# An antibody Fv against LSm5, swap by swap

Our starting design is an antibody Fv whose heavy chain (HC) lies across the strands of U6 snRNA-associated Sm-like protein LSm5, while its light chain (LC) meets an adjoining acidic loop.

Here is the target: MAATPATNPSQLLPLELVDKCIGSRIHIVMKNDKEIVGTLLGFDDFVNMVLEDVTEFEITPEGRRITKLDQILLNGNNITMLIPGGEGPEV

And here is the starting design: VH: EVQLVQSGAEVKKPGSSVKVSCKASGGIFRFSAISWVRQAPGQGLEWMGGIIPIYGTANYAQKFQGRVTITADESTSTAYMELSSLRSEDTAVYYCARSLTPFSPFLDSWGQGTLVTVSS VL: NFMLTQPHSVSESPGKTVTISCTRSSGSIGSNRVYWYQQRPGSAPTTVIYRNSMRASGVPDRFSGSIDSSSNSASLTISGLKTEDEADYYCQSADSSHTVLVFGGGTKLTVL

Predicted structure:
């Protein structure tokens, strides 16, 4: 997927920010309070993302659960925040 | 960056079948959606169907239901389209095209096309 | 279960502006995205516009896309026409579940 940066300032969208993260680590906060850190391999026009080397962080009543995943496909509808270069809630 | 490389041109007789391959390199094949699109000489683009490799199920345009079979092999990152009971009007260039995810209909990458000629 | 209708051909002189329409027969065009592809003879299609109005990388800013909900149509507009713009142009969309893809019939652009 390739995109030309928007020339209209009101079109400065997450796509430009996400494009800068391709090949790099990105920290994603989900609607269900899960957090994901991974290497962004690509994204589409709905900001669905393909990631690798993923660490998932979940807060449960029993404490923090950390899950390692090789590759994931993330539905863009579930994202609330994107943090370029993030390492997750605790480093 | 994804490249889609298709198998070479074929000449077929009416009533036979053809199977065209589409090998993806780069990207993550199993999370993609692969579509097959044909174009008869001098005509427009026509979607035939597609497959989501991780689910392994295909969806077909009604016009081709019953004659087309679309499959995928994750181990080789290759999709296949088989069209049976060929007629002269099936002479066309057959393209594979990819959506990065199955959640967007955007065909962001295209193969080079495979000419299939059906003649007696 | 819908059609996208494009004019069969359009033509215009170099330096002028042309607009290629793409009308959706059912369902709202505003609720579904439109993608535009350029195809030169002997070549596979390449993306011009995605997400209704976003230009693909390397596409000149004289190409633009828009949606008109009142006519249930999308438009590809090419200003400052150049002879290199001569090609076939296709709009594409999908049903709401994104399981069925539909192309418009295609428009041959001639630059006279």
């Amino acid at each position: 997927m390739a995109a030309t940066p928007a020339t209209n300032p009101s079109q400065l969208l997450p796509l430009e920010l996400v494009d800068k993260c391709i090949g790099s680590r990105i920290h994603i906060v989900m609607k269900n309070d899960k957090e994901i850190v991974g290497t962004l391999l690509g994204f589409d026009d709905f900001v669905n993302m393909v990631l690798e080397d993923v660490t998932e962080f979940e807060i449960t009543p029993e404490g923090r659960r950390i899950t390692k995943l090789d590759q994931i496909l993330l539905n863009g509808n579930n994202i609330t925040m994107l943090i370029p270069g993030g390492e997750g809630p605790e480093v | 960056e994804v490249q889609l490389v298709q198998s070479g041109a074929e000449v077929k007789k009416p009533g036979s079948s053809v199977k065209v391959s589409c090998k993806a390199s780069g990207g993550i094949f199993r999370f993609s959606a692969i579509s097959w699109v044909r174009q008869a000489p001098g005509q427009g683009l026509e979607w035939m169907g597609g497959i989501i490799p991780i689910y392994g199920t295909a969806n077909y345009a009604q016009k081709f239901q019953g004659r087309v079979t679309i499959t995928a092999d994750e181990s080789t990152s290759t999709a296949y389209m088989e069209l049976s009971s060929l007629r002269s009007e099936d002479t066309a260039v057959y393209y594979c095209a990819r959506s990065l995810t199955p959640f967007s209909p955007f065909l962001d990458s295209w193969g080079q096309g495979t000419l299939v000629t059906v003649s007696s | 279960n819908f059609m996208l209708t494009q004019p069969h051909s359009v033509s215009e002189s170099p330096g002028k502006t042309v607009t290629i329409s793409c009308t959706r027969s059912s369902g709202s065009i505003g609720s579904n995205r439109v993608y535009w592809y350029q195809q030169r003879p002997g070549s596979a299609p390449t993306t011009v516009i995605y997400r209704n109005s976003m230009r693909a990388s390397g596409v000149p800013d004289r190409f633009s896309g828009s949606i008109d909900s009142s006519s249930n149509s999308a438009s590809l507009t090419i200003s400052g026409l150049k002879t290199e713009d001569e090609a076939d142009y296709y709009c594409q969309s999908a049903d709401s579940s994104h399981t069925v893809l539909v192309f418009g019939g295609g428009t041959k652009l001639t630059v006279l």

Every structure and binding outcome here is a computed prediction, and none comes from an experiment. Numbering is sequential along each chain; antibody residues carry HC or LC, and unprefixed residues belong to the target.

On the strands, HC Ile28 rests against Leu41, Val50 and Gln71, and HC Phe31 covers Gln71, Ile72 and Leu73. In CDR-H3, HC Leu100 lies over Gly42 through Asp44 and Val50, and HC Thr101 hydrogen-bonds to Asp44. At the loop, LC Arg33 forms a salt bridge with Asp45. This design is our first running best.

## LC Arg33Asp/Ser57Gly

We begin with LC Arg33Asp/Ser57Gly, which is predicted to be damaging. Besides its salt bridge, LC Arg33 hydrogen-bonds to the Asp45 backbone and leans on Phe46, whereas LC Ser57 has no lasting contact. The mutant cannot be placed reliably. Repulsion between two carboxylates is a likely cause, though we cannot separate the swaps.

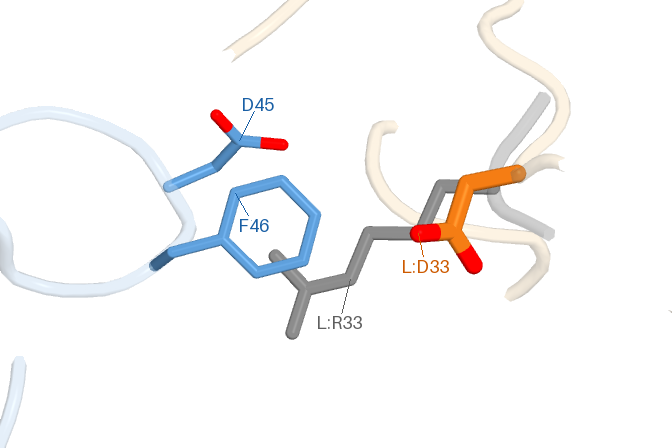
LC Arg33Asp beside Asp45 and Phe46, with the old side chain gray, the new one orange and target residues blue. Each close-up shows one of several predicted models, with close polar atoms joined by dashes; only those that persist from model to model count as bonds in the text.

## HC Thr101Ser with LC Met54Val/Ser57Tyr

Combine HC Thr101Ser with LC Met54Val/Ser57Tyr, and the mutant is expected to be a much weaker binder. It has no dependable pose. Serine keeps the hydroxyl but lacks the methyl group that may help HC Thr101 fit against Asn48 and Leu73. In CDR-L2, LC Met54 only grazes Gln11 and LC Ser57 holds nothing, but their swaps may contribute too.

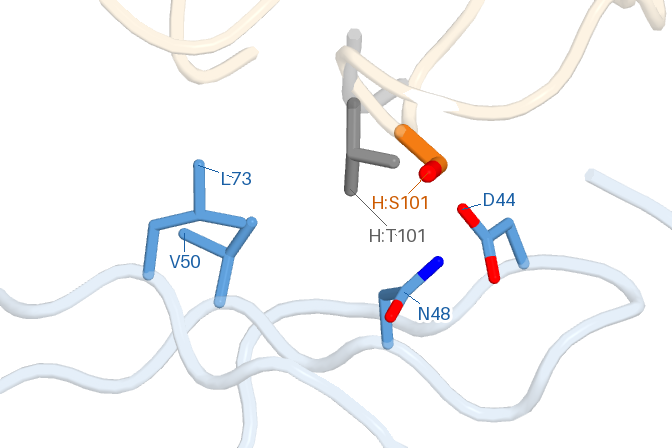
HC Thr101Ser, laid onto the earlier pose, with Asp44, Asn48, Val50 and Leu73.

## HC Phe103Thr

On its own, HC Phe103Thr is predicted to be damaging. This CDR-H3 ring lies against Asn48, Leu73 and Asn75, and with threonine the placement becomes uncertain. A small polar side chain probably cannot cover the same surface. We stay with the starting design.

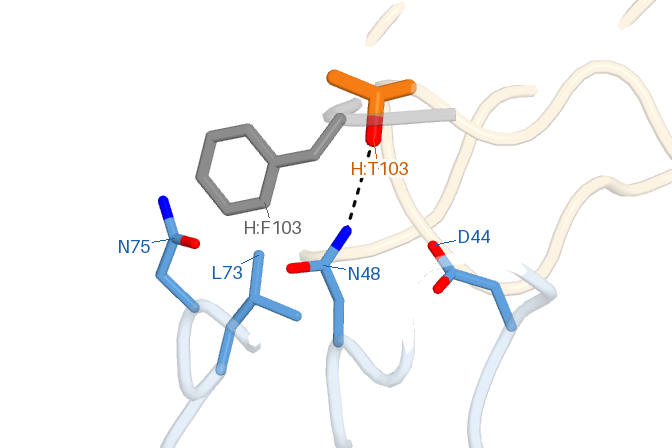
HC Phe103Thr near Asp44, Asn48, Leu73 and Asn75.

## HC Thr101Pro

Now take HC Thr101Pro, which is predicted to be advantageous. Proline gives up the hydrogen bond to Asp44, but the pose shifts and its ring settles against Gly42, Phe43, Asp44, Asn48, Met49 and Val50.

The neighbours adjust. HC Phe31 gains Val50, HC Leu100 trades Gly42 and Phe43 for Leu41, HC Phe103 leaves Asn48, and LC Tyr50 gains a hydrogen bond to Asp19 on the helix. We can infer that a compact ring suits these strands, perhaps also stiffening CDR-H3. This mutant becomes the running best.

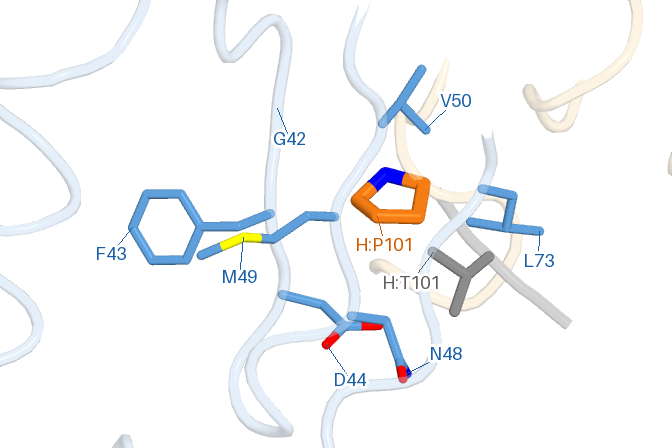
HC Thr101Pro among Gly42, Phe43, Asp44, Asn48, Met49 and Val50.

## HC Gly56Asp

In CDR-H2, HC Gly56Asp is predicted to be tolerated, with essentially no change. Neither residue touches the target consistently, so the added charge presumably has little to attract or repel. We do not carry it forward.

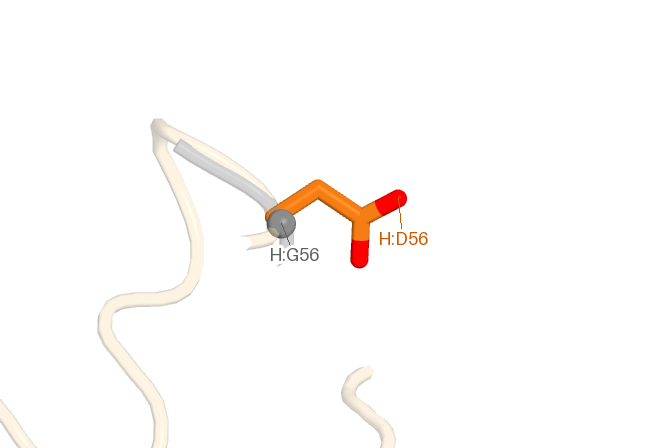
HC Gly56Asp, with no target residue near enough to draw.

## HC Pro101Ile

With HC Pro101Ile, the Fv is expected to be a far weaker binder. Where proline nestles against the strands, isoleucine yields no convincing arrangement. Being nonpolar is apparently not enough here; shape or backbone geometry may matter more.

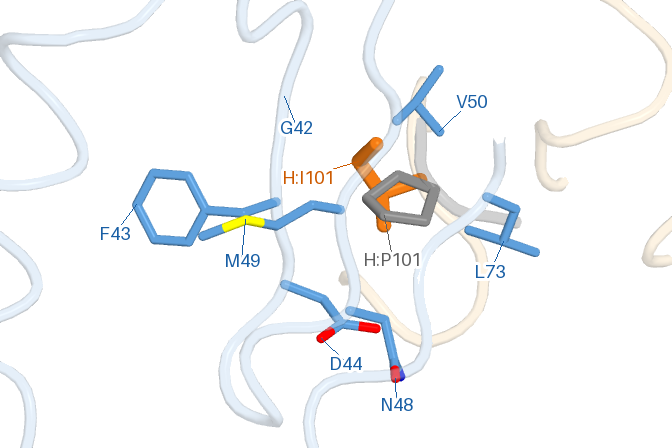
HC Pro101Ile with Gly42 through Asp44, Asn48 through Val50, and Leu73.

## HC Pro101Tyr

At the same position, HC Pro101Tyr is predicted to be severely damaging. Again we have no trustworthy pose. The large aromatic ring may be hard to accommodate between Gly42 and Val50, and proline's backbone restraint is gone. Proline stays.

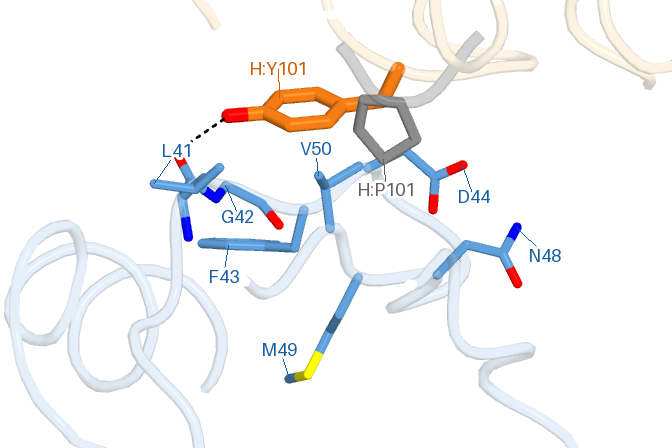
HC Pro101Tyr with Leu41 through Asp44 and Asn48 through Val50.

## LC Arg33Lys/Tyr50Lys/Arg51Ile

The triple swap LC Arg33Lys/Tyr50Lys/Arg51Ile is predicted to be tolerated, about level with the running best. LC Lys33 keeps the salt bridge to Asp45. LC Ile51 gives up arginine's bridge to Asp19 and contact with Phe43, resting instead on Leu15 and Asp45. Meanwhile, framework residue LC Lys50 forms a bridge to Asp19 in place of tyrosine's hydrogen bond.

Elsewhere, LC Met54 gains Leu15 and Asp19, and HC Pro101 loses Gly42 and Met49. Both aspartates still have positive partners, which may explain the even result. The running best is unchanged.

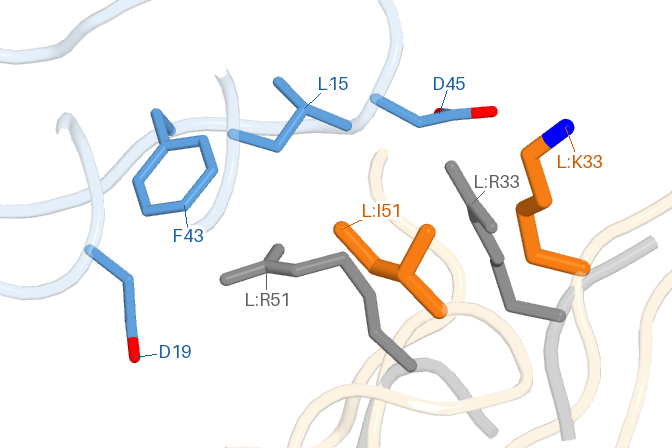
LC Arg33Lys/Arg51Ile with Leu15, Asp19, Phe43 and Asp45.

## HC Ile28Val/Ile54Val/Phe103Tyr

The mutant HC Ile28Val/Ile54Val/Phe103Tyr is expected to be a stronger binder. In CDR-H1, the shorter HC Val28 keeps Val50 and Gln71 but releases Leu41. HC positions 54 and 103 make no persistent contact before or after. The contacts do not explain the gain, and no single swap can take credit. All three join the running best.

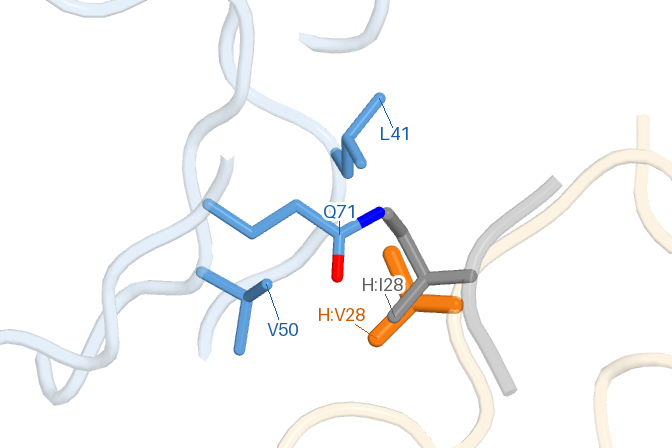
HC Ile28Val beside Leu41, Val50 and Gln71.

## HC Leu100Tyr

Back in CDR-H3, HC Leu100Tyr is predicted to be highly damaging. Leucine meets the nonpolar pair Leu41 and Val50, while the mutant finds no clear seat. Tyrosine is probably too long, rigid or polar for this patch.

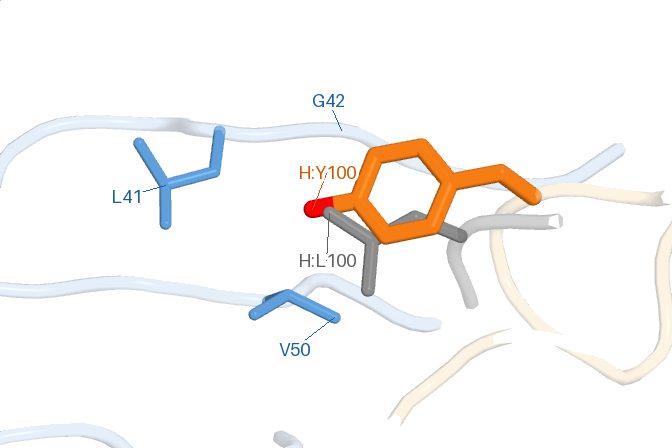
HC Leu100Tyr near Leu41, Gly42 and Val50.

## HC Phe31Ile/Pro101Leu

Next, HC Phe31Ile/Pro101Leu is expected to be a weaker binder. HC Ile31 keeps Gln71 through Leu73 but no longer reaches Val50, and LC Tyr50 loses its packing against Asp19. Notice that HC Leu101 touches the same residues as proline, so a larger side chain can fit. The cost could lie in loop flexibility, the missing aromatic ring, or both.

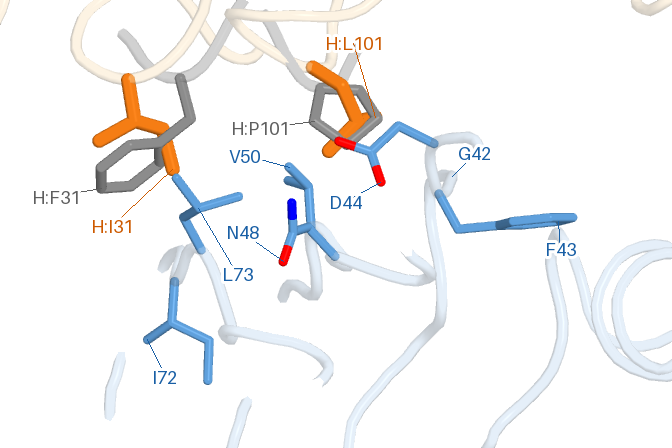
HC Phe31Ile/Pro101Leu with Gly42 through Asp44, Asn48, Val50, Ile72 and Leu73.

## HC Val28Phe

The single swap HC Val28Phe is predicted to be very damaging. Phenylalanine keeps Gln71 and reaches Leu41 and Glu52, but abandons Val50. The HC Gly27 backbone gains a hydrogen bond to Gln71, while LC Arg51 loses a salt bridge it makes to Asp45 in the running best. The new contacts apparently cannot replace the fit of a smaller residue against Val50.

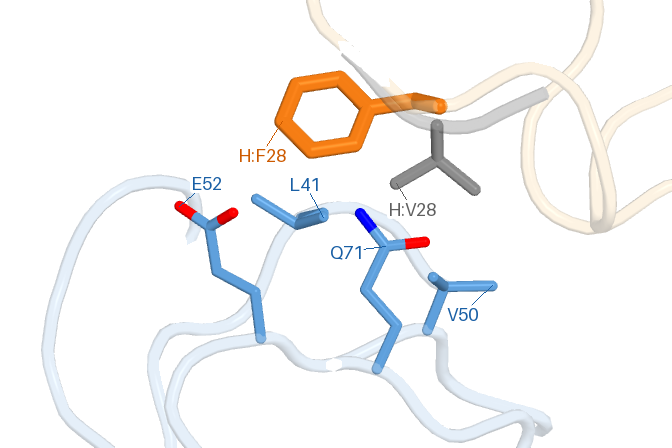
HC Val28Phe among Leu41, Val50, Glu52 and Gln71.

## HC Pro101Arg with LC Met54Val

Pair HC Pro101Arg with LC Met54Val, and the result is expected to be a much weaker binder. No reliable complex emerges. LC Met54 merely brushes Asp19, so I suspect the long, charged arginine in proline's place, although this mutant does not isolate it.

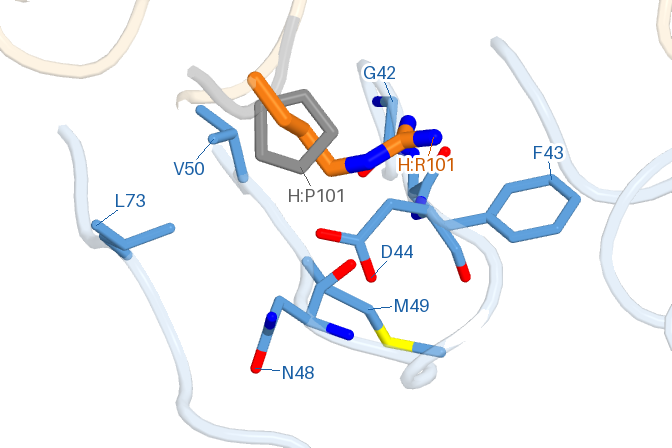
HC Pro101Arg, overlaid on the earlier pose, with Gly42 through Asp44 and Asn48 through Val50.

## HC Phe31Met/Pro101Arg with LC Arg33Asn

Joining HC Phe31Met/Pro101Arg to LC Arg33Asn is predicted to be severely damaging. It removes the aromatic ring over Val50 and Leu73, the proline against the strands, and a positive partner for Asp45. Any of these could matter, and without a credible pose we cannot divide the blame.

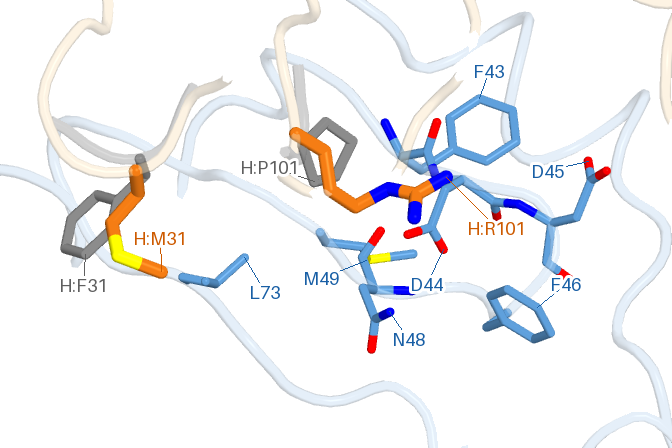
HC Phe31Met/Pro101Arg, placed on the earlier pose, with Phe43 through Phe46, Asn48, Met49 and Leu73.

## HC Phe31Trp/Leu100Gln

An Fv carrying HC Phe31Trp/Leu100Gln is expected to be a far weaker binder. HC Trp31 holds Val50 and Leu73 but loses Gln71 and Ile72. HC Gln100 keeps Val50 but loses Leu41, and HC Pro102 comes away from Leu73. Together, a bulkier ring and a polar amide seem to loosen the nonpolar packing.

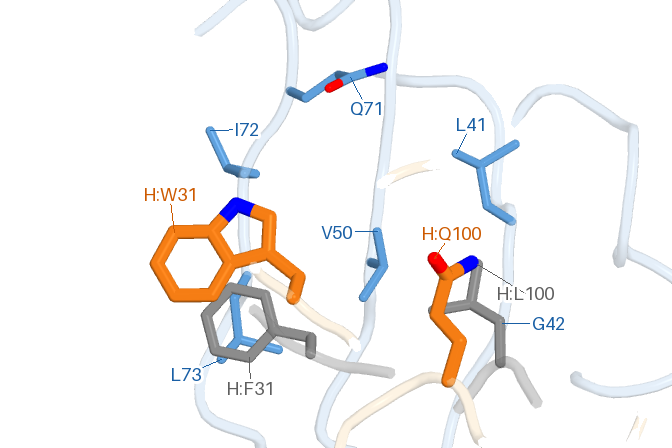
HC Phe31Trp/Leu100Gln with Leu41, Gly42, Val50 and Gln71 through Leu73.

## HC Ile52Met/Pro53Ile

In CDR-H2, HC Ile52Met/Pro53Ile is predicted to be advantageous. Neither position steadily engages the target, before or after. Elsewhere, HC Tyr103 gains Phe46 and LC His98 gains Asp45, while HC Pro101 loses Met49, HC Pro102 loses Leu73, and LC Arg51 loses its bridge to Asp45. An indirect change in loop shape is possible, but these contacts leave the cause open. Both swaps enter the running best.

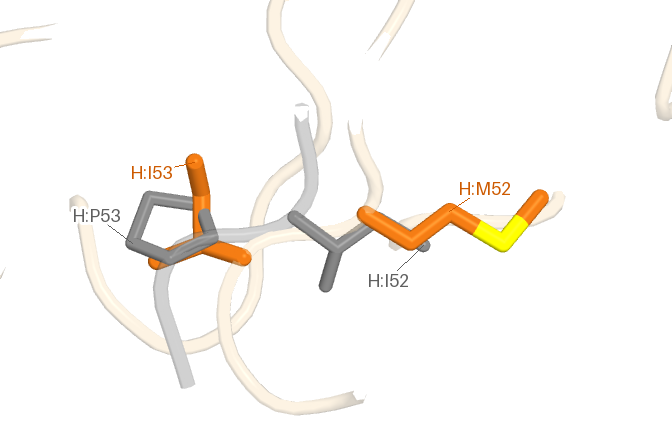
HC Ile52Met/Pro53Ile, with no target residue within drawing range.

## The resulting design

That mutant is our overall best, carrying HC Ile28Val/Ile52Met/Pro53Ile/Ile54Val/Thr101Pro/Phe103Tyr and the original LC. It is expected to be a much stronger binder than the start. Its interface, modelled with moderate confidence, also includes a hydrogen bond from HC Tyr55 to the Ala2 backbone.

Here is its sequence: VH: EVQLVQSGAEVKKPGSSVKVSCKASGGVFRFSAISWVRQAPGQGLEWMGGIMIVYGTANYAQKFQGRVTITADESTSTAYMELSSLRSEDTAVYYCARSLPPYSPFLDSWGQGTLVTVSS VL: NFMLTQPHSVSESPGKTVTISCTRSSGSIGSNRVYWYQQRPGSAPTTVIYRNSMRASGVPDRFSGSIDSSSNSASLTISGLKTEDEADYYCQSADSSHTVLVFGGGTKLTVL

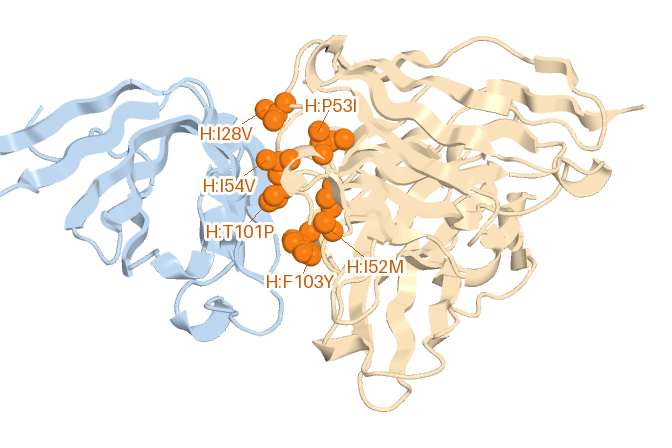
The whole complex, with the target pale blue, the binder pale orange and side chains that differ from the start as orange spheres.

## What LSm5 wants from a binder

On the strands, the predictions favor closely fitted nonpolar side chains: proline at HC 101, leucine at HC 100 against Leu41 and Val50, phenylalanine at HC 31 spanning Val50 and Gln71 through Leu73, and a modest aliphatic residue such as valine at HC 28.

They also favor positive partners for Asp45 and Asp19. LC Arg33 and LC Arg51 supply these, and a combination with lysines at LC 33 and LC 50 does about as well. CDR-H2 is worth varying even where it makes no contact.

They disfavor aromatic rings at HC 28 and HC 100, and isoleucine or tyrosine at HC 101. With less certainty, because the swaps come in groups, they argue against replacing HC Phe31, making HC 100 polar, putting arginine at HC 101, or facing Asp45 with another negative charge.